# Shaping a minibinder against a DUF433 protein

The surface covered by this binder is a largely hydrophobic stretch of helices, flanked by loops and dotted with polar side chains. It belongs to a DUF433 domain-containing protein from Bacteroidota, and the binder is a helical miniprotein of 84 residues. All structures and binding outcomes here come from computation, not measurement.

Target sequence: MTTYITERIAIDPDICNGKPIIRGMRITVQTVLEFLFAGTTRDELLYQYPALENEDIDACFEFTIEMMNRNYFIKDIKHVA

Starting binder: SEVDWDDPEELLRIAREVPRMSPEELQRLLDSFRELDPEFDPDEFARRIERPEDLEAFAAFIAFSAYMGMSPRELVRSARRALQ

Backbone model:
Amino acid sequence: MTTYITERIAIDPDICNGKPIIRGMRITVQTVLEFLFAGTTRDELLYQYPALENEDIDACFEFTIEMMNRNYFIKDIKHVA
Amino acid sequence: SEVDWDDPEELLRIAREVPRMSPEELQRLLDSFRELDPEFDPDEFARRIERPEDLEAFAAFIAFSAYMGMSPRELVRSARRALQ
């Protein structure tokens, strides 16, 4: 079952091993970011994935920014054995 | 190295700093990736970061990797593969 975290970012345990994906597509936030930092332009990426929209790419950036601002990745959950 | 790869908060610290890095600071960061993956080519990667949005995407990728629990080695290997 697909569960939306934001308007355009979802998780589905049966798609891409449950990694954050763009809507119900078989493309992850990670893959989009990897293409971009490796020098692929937005226009090139949109041509490669016709169903992808500029707003989906923006959502990938907003997702990472929101994670940094809302929730520090808190390492205070320690092994308490 | 200037980077403490054993510190689990180090990736998040780097991600916050990347958008403000000078070209010299960025080069030093990329050079340090060779500590984790000797096949990483920092000069090639630096050439790919031509525009501010490329740097923004790099910072976003590092932050994403930290939140997903990727190790620094996994992050650097993914970066190298993305260049290919």

Each variant is built on the working design, meaning the best so far, and compared with it. Changes are always made to the binder, and target residues are labelled as such.

## The flanking helices

The first variant, S78Q+L83V, alters helix 5, where S78 grazes target Q30 and E34 and L83 rests on target A38. The binder's predicted grip is loosened. The variant cannot be placed reliably on the target, so contacts do not reveal which change is responsible, and neither is kept.

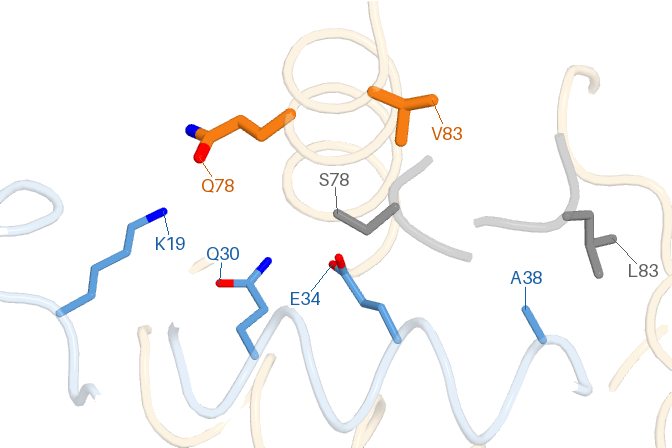
S78Q+L83V, laid onto the earlier design's pose, with old side chains in gray, new ones in orange and target K19, Q30, E34 and A38 in blue. These views use one predicted model apiece and draw its polar contacts as dashes; the description keeps to bonds found in a majority of the models.

In helix 3, F45 lies against the ring of target F37. With F45I, predicted binding weakens, and the starting design stays. No dependable bound structure emerges, but isoleucine branches right beside the backbone and may fit this helical site poorly.

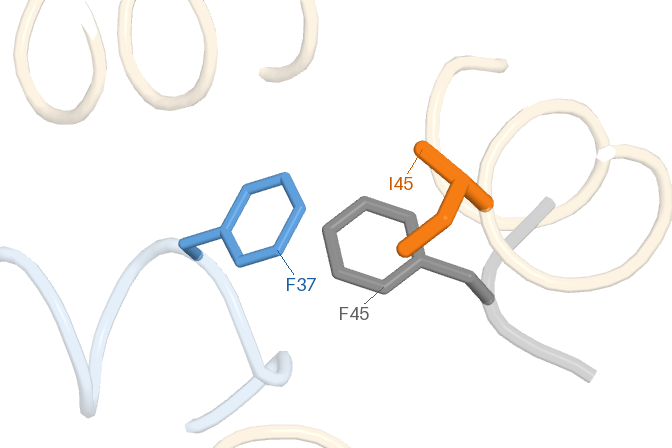
F45I beside target F37.

## Along helix 4

A66V+Y67G changes the end of helix 4, where A66 has no lasting target contact and Y67 leans on target M67. The pair is predicted to be highly beneficial for binding, and it enters the working design. V66 only brushes target F73, while G67 forms a backbone-to-backbone hydrogen bond with target I74. Removing the tyrosine ring plausibly lets the two main chains approach, although neither change is tested alone.

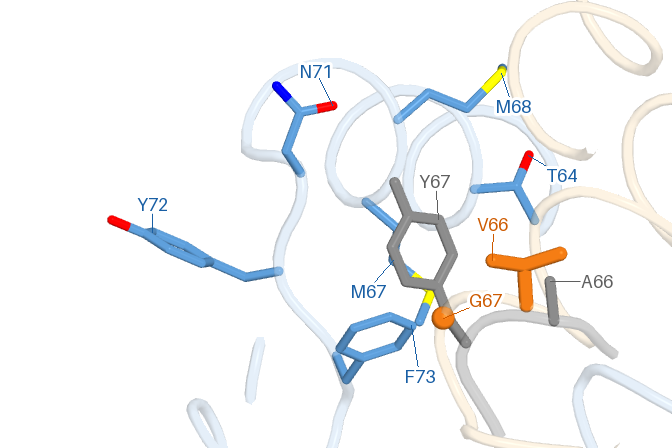
A66V+Y67G with target T64, M67, M68, N71, Y72 and F73.

F33L+F61G pairs a change in helix 2, where F33 makes no steady target contact, with removal of the helix 4 ring that covers target E34 and F37. This variant is predicted to lose much of its affinity and is set aside. Its placement is uncertain. Glycine probably leaves a hole and makes the middle of the helix more flexible, but F33L could also disturb the binder's fold.

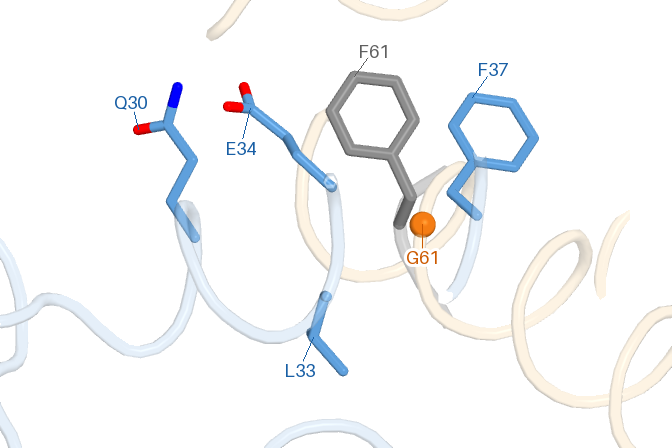
Binder F61G with target Q30, L33, E34 and F37.

## Around target F37

Binder F58, in helix 4, also presses on target F37. Where F58L is made, computed affinity slips sharply, so phenylalanine stays. Leucine scarcely reaches the target ring, which suggests that this site needs the length and flat face of phenylalanine as well as its hydrophobicity.

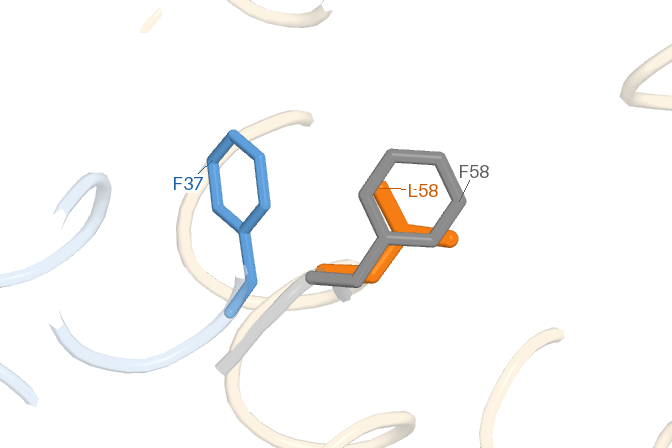
F58L beside target F37.

F45L makes the same substitution at the helix 3 contact with target F37. In simulations of the complex, this variant is predicted to bind more favorably than the working design, which it replaces. L45 still meets target F37. Elsewhere, L83 loses contact with target A38, R48 settles against that alanine, and S78 gains hydrogen bonds to target Q30 and E34.

A smaller side chain seems to let the binder reseat itself. Size cannot be the whole explanation, since isoleucine is just as large. Leucine branches farther from the backbone and suits helices better, which may account for the difference.

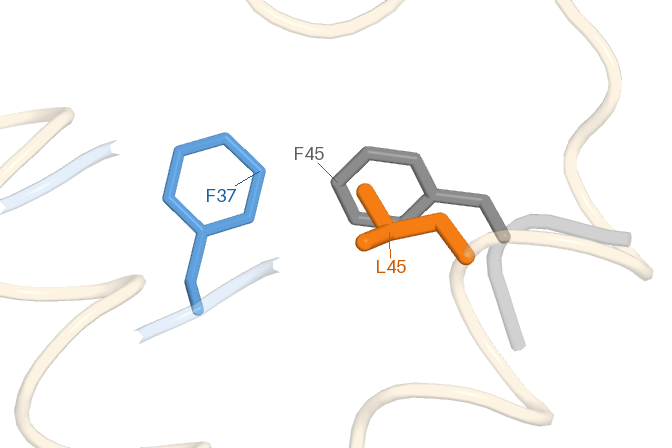
F45L beside target F37.

## The polar patch at target Q30 and E34

The binder is next altered by S78K, replacing the serine that now hydrogen-bonds to target Q30 and E34. Its modelled grip is thereby loosened, and serine is retained. Lysine might seem a natural partner for glutamate, yet K78 forms no salt bridge and simply lies against target Q30. It is probably too long to reproduce serine's bonds.

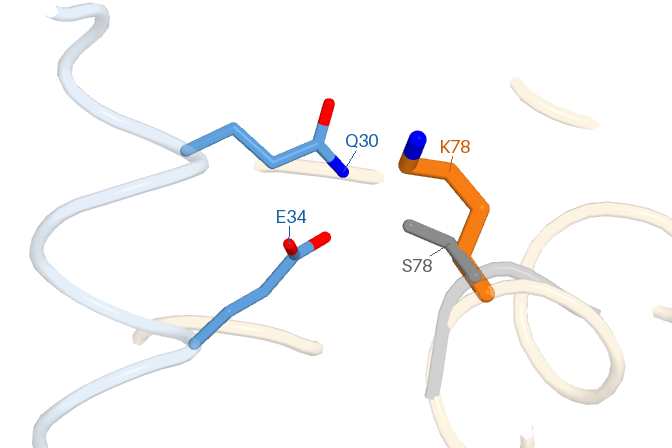
S78K with target Q30 and E34.

S78V puts a compact nonpolar group in place of the same hydrogen-bonding serine. With this change, predicted binding weakens greatly, and it is dropped. Valine has no hydroxyl and only skims target Q30 and E34, so both presumably lose a useful polar partner.

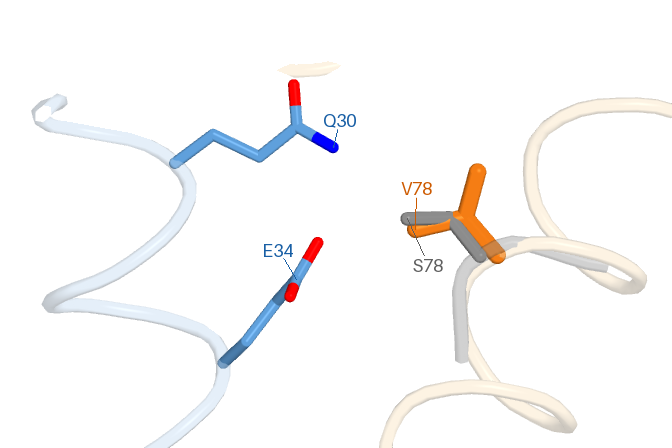
S78V with target Q30 and E34.

## The alanine contacts and the rim

A63M+A79E enlarges two alanines: A63 in helix 4, against target M68, and A79 in helix 5, against target F37. The pair is expected to be very detrimental to binding and is not carried forward. No trustworthy pose is available. Methionine may crowd a tight space, glutamate may bury a charge beside the target ring, or both.

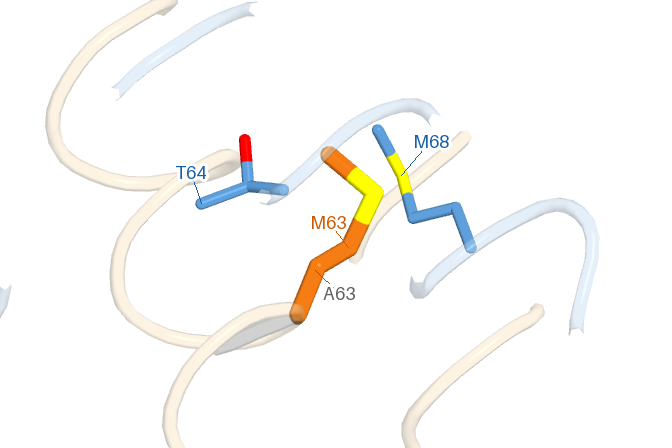
A63M, laid onto the earlier design's pose, with target T64 and M68.

E53G+M70R changes E53, which has no steady target contact from helix 4, and the loop residue M70, which lightly touches target Q30. The variant is expected to lose a great deal of affinity and is discarded. R70 hydrogen-bonds to target Q30 but brings its positive charge close to target K19, and R48 loses its hydrogen bond to the backbone of target A38. Repulsion may outweigh the new bond, while glycine could separately destabilize the helix.

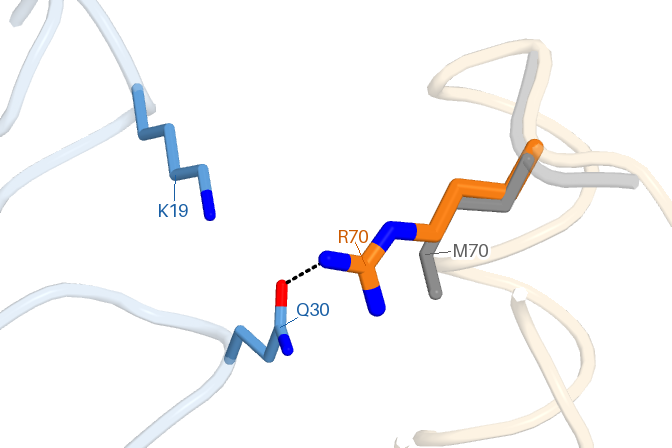
M70R with target K19 and Q30.

In helix 5, A82 fits against target E34 and F37. Where A82L is made, predicted affinity falls steeply, so alanine remains. Leucine touches the same residues, but R48 no longer rests on target A38, and A57 parts from target F37 and target F61. The added bulk appears to wedge the surfaces apart.

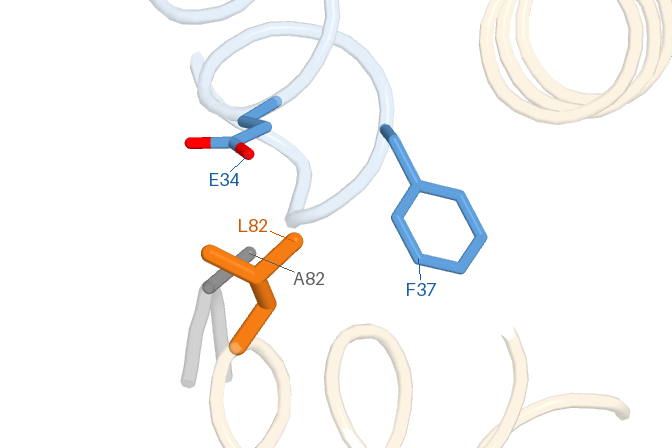
A82L with target E34 and F37.

## The two ends of helix 4

D54A+F61G removes an aspartate that just reaches target L36 and F37, together with the ring lying over target E34 and F37. In simulations, the variant is predicted to bind less favorably than the working design, which stands. A54 meets target G39, G61 makes only glancing contact with target L33, L36 and F37, and R48 loses its packing against target A38. The missing ring is a plausible cause, as both variants containing F61G fare worse, though neither isolates it.

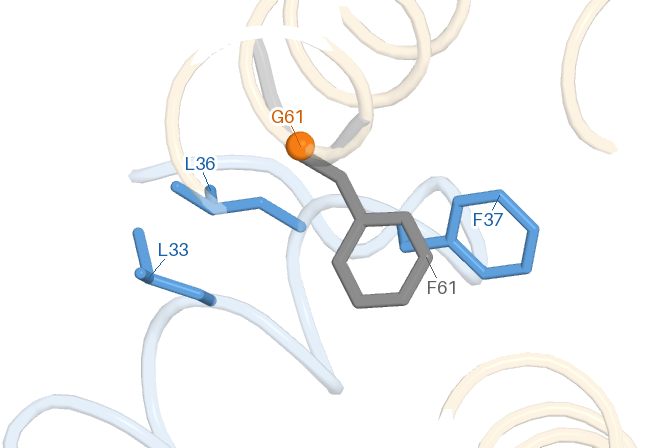
Binder F61G, with the old binder laid onto the new pose, beside target L33, L36 and F37.

G67A+S78A alters two hydrogen-bonding sites: G67 pairs with the backbone of target I74, and S78 with target Q30 and E34. The predicted grip is loosened considerably, and neither alanine is kept. A67 preserves the backbone bond and adds contact with target M67, whereas A78 hardly touches its neighbors on the target. The lost hydroxyl is the likelier cause, in line with S78V, but a cost from G67A cannot be excluded.

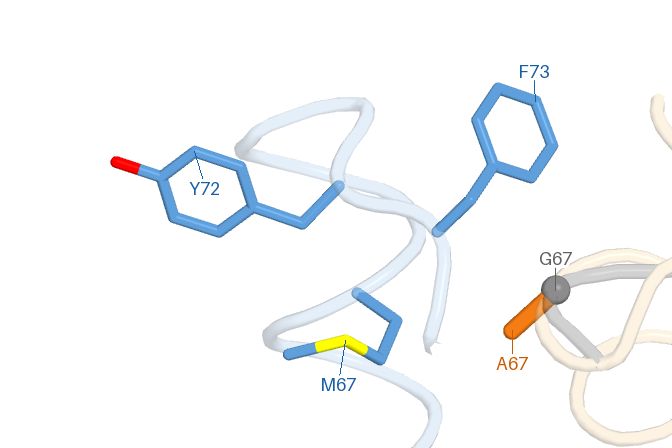
G67A with target M67, Y72 and F73.

Binder R16, in helix 1, hydrogen-bonds to the backbone of target M68, while the binder's own M68 nestles against target P20 and I74. With R16Y+M68E, computed binding weakens, leaving the working design unchanged. Y16 merely grazes target M68, E68 keeps only the contact with target P20, and the backbone bond between G67 and target I74 disappears. Either the loss of arginine's bond or the new charge among nonpolar residues could be responsible.

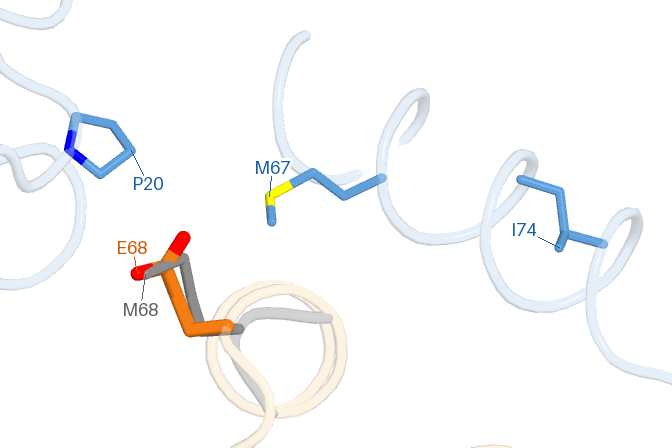
Binder M68E with target P20, M67 and I74.

## The aromatic cluster and its edge

F58Y adds a hydroxyl to a ring that abuts target F37. The change is predicted to be strongly detrimental to binding and is not adopted. The model finds no convincing bound arrangement, so the reason is conjectural: the hydroxyl may lack both room and a hydrogen-bond partner. Together with F58L, this points to a site closely matched to phenylalanine.

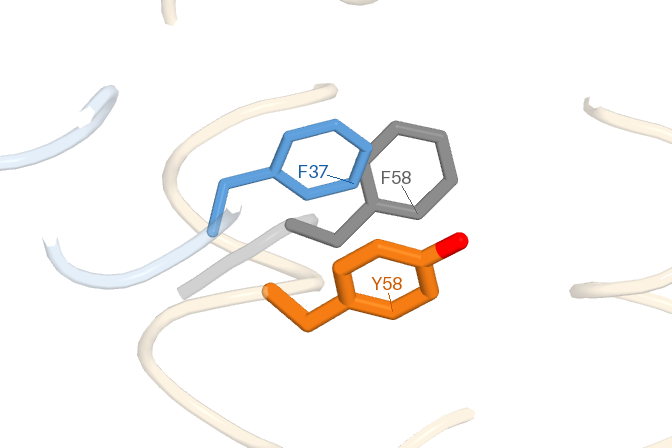
F58Y beside target F37.

F61K exchanges the binder ring covering target E34 and F37 for a flexible, positively charged chain. The variant is predicted to lose affinity heavily, and the ring stays. Its pose is unresolved, but any attraction to target E34 apparently fails to repay the lost packing and the cost of taking a charge out of water.

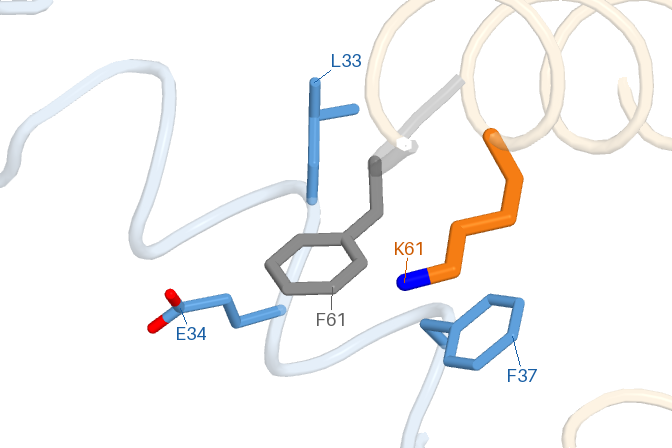
Binder F61K with target L33, E34 and F37.

D54, in faint contact with target L36 and F37, is now changed alone. Where D54A is made, predicted affinity climbs, and the variant becomes the working design. A54 and I49 both come to rest on target F37, and E53 forms a salt bridge with target R42. Removing a carboxylate from the edge of a hydrophobic patch probably lets this end of the interface close. The result also suggests that F61G masked a benefit in their earlier pairing.

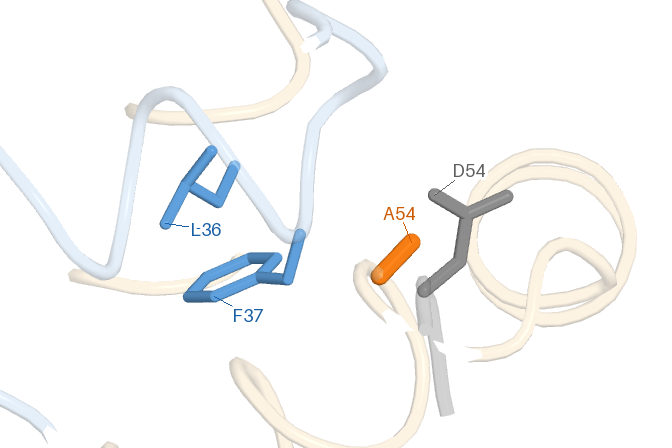
D54A with target L36 and F37.

F61I+M68S shrinks binder F61, over target E34 and F37, and binder M68, against target P20 and I74. From simulations of the complex, this variant is expected to bind far less favorably than the working design and is rejected. I61 touches target L33, E34 and F37, while S68 retains only target I74. S78 loses its hydrogen bond to target Q30, and A82 separates from target E34. Isoleucine may fill the space less well than a flat ring, and serine offers little nonpolar surface, but their effects cannot be separated.

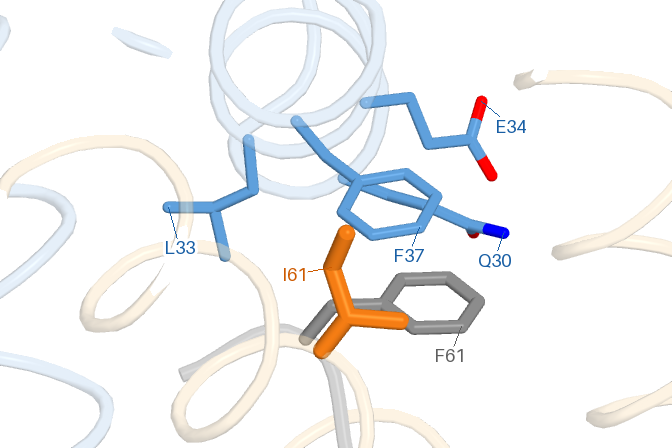
Binder F61I with target Q30, L33, E34 and F37.

## The whole interface

The best design overall carries F45L+D54A+A66V+Y67G. Its interface is modelled with confidence, and it is predicted to bind far better than the start.

Final binder: SEVDWDDPEELLRIAREVPRMSPEELQRLLDSFRELDPEFDPDELARRIERPEALEAFAAFIAFSVGMGMSPRELVRSARRALQ

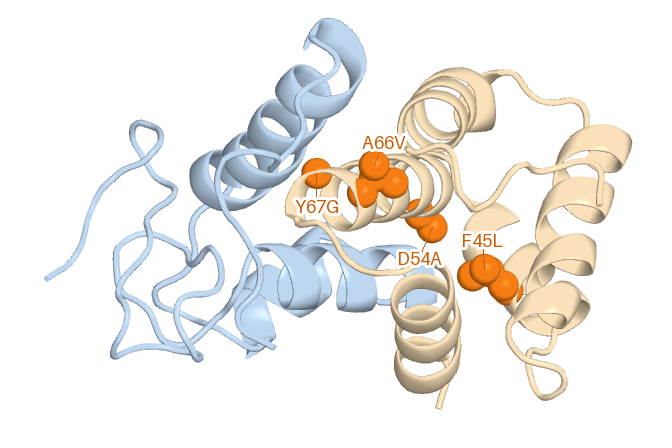
The final complex, with the target in pale blue, the binder in pale orange and side chains that differ from the start as orange spheres.

The predictions favor a close, nonpolar enclosure of target F37: phenylalanine at binder positions 58 and 61, leucine at 45, and alanine at 54 and 82, supported by I49, A57 and A79. Beside it, they favor serine at 78, whose short hydroxyl-bearing side chain reaches target Q30 and E34. Binder A60 and F64 continue the hydrophobic surface across target L33 and T64, though neither is varied.

Evidence at the edges comes from paired changes and is less specific. It favors V66 with G67, although the backbone bond to target I74 does not appear among the final model's contacts. It also supports keeping binder A63 small and binder M68 hydrophobic, and retaining R16 and E53 for their polar contacts.

The predictions argue against extra bulk at the snug alanines, charged or hydroxyl groups within the aromatic cluster, and possibly positive charge near target K19. Even among hydrophobic residues, shape matters site by site: against the same target ring, leucine is preferred to phenylalanine at binder position 45 and strongly disfavored at 58.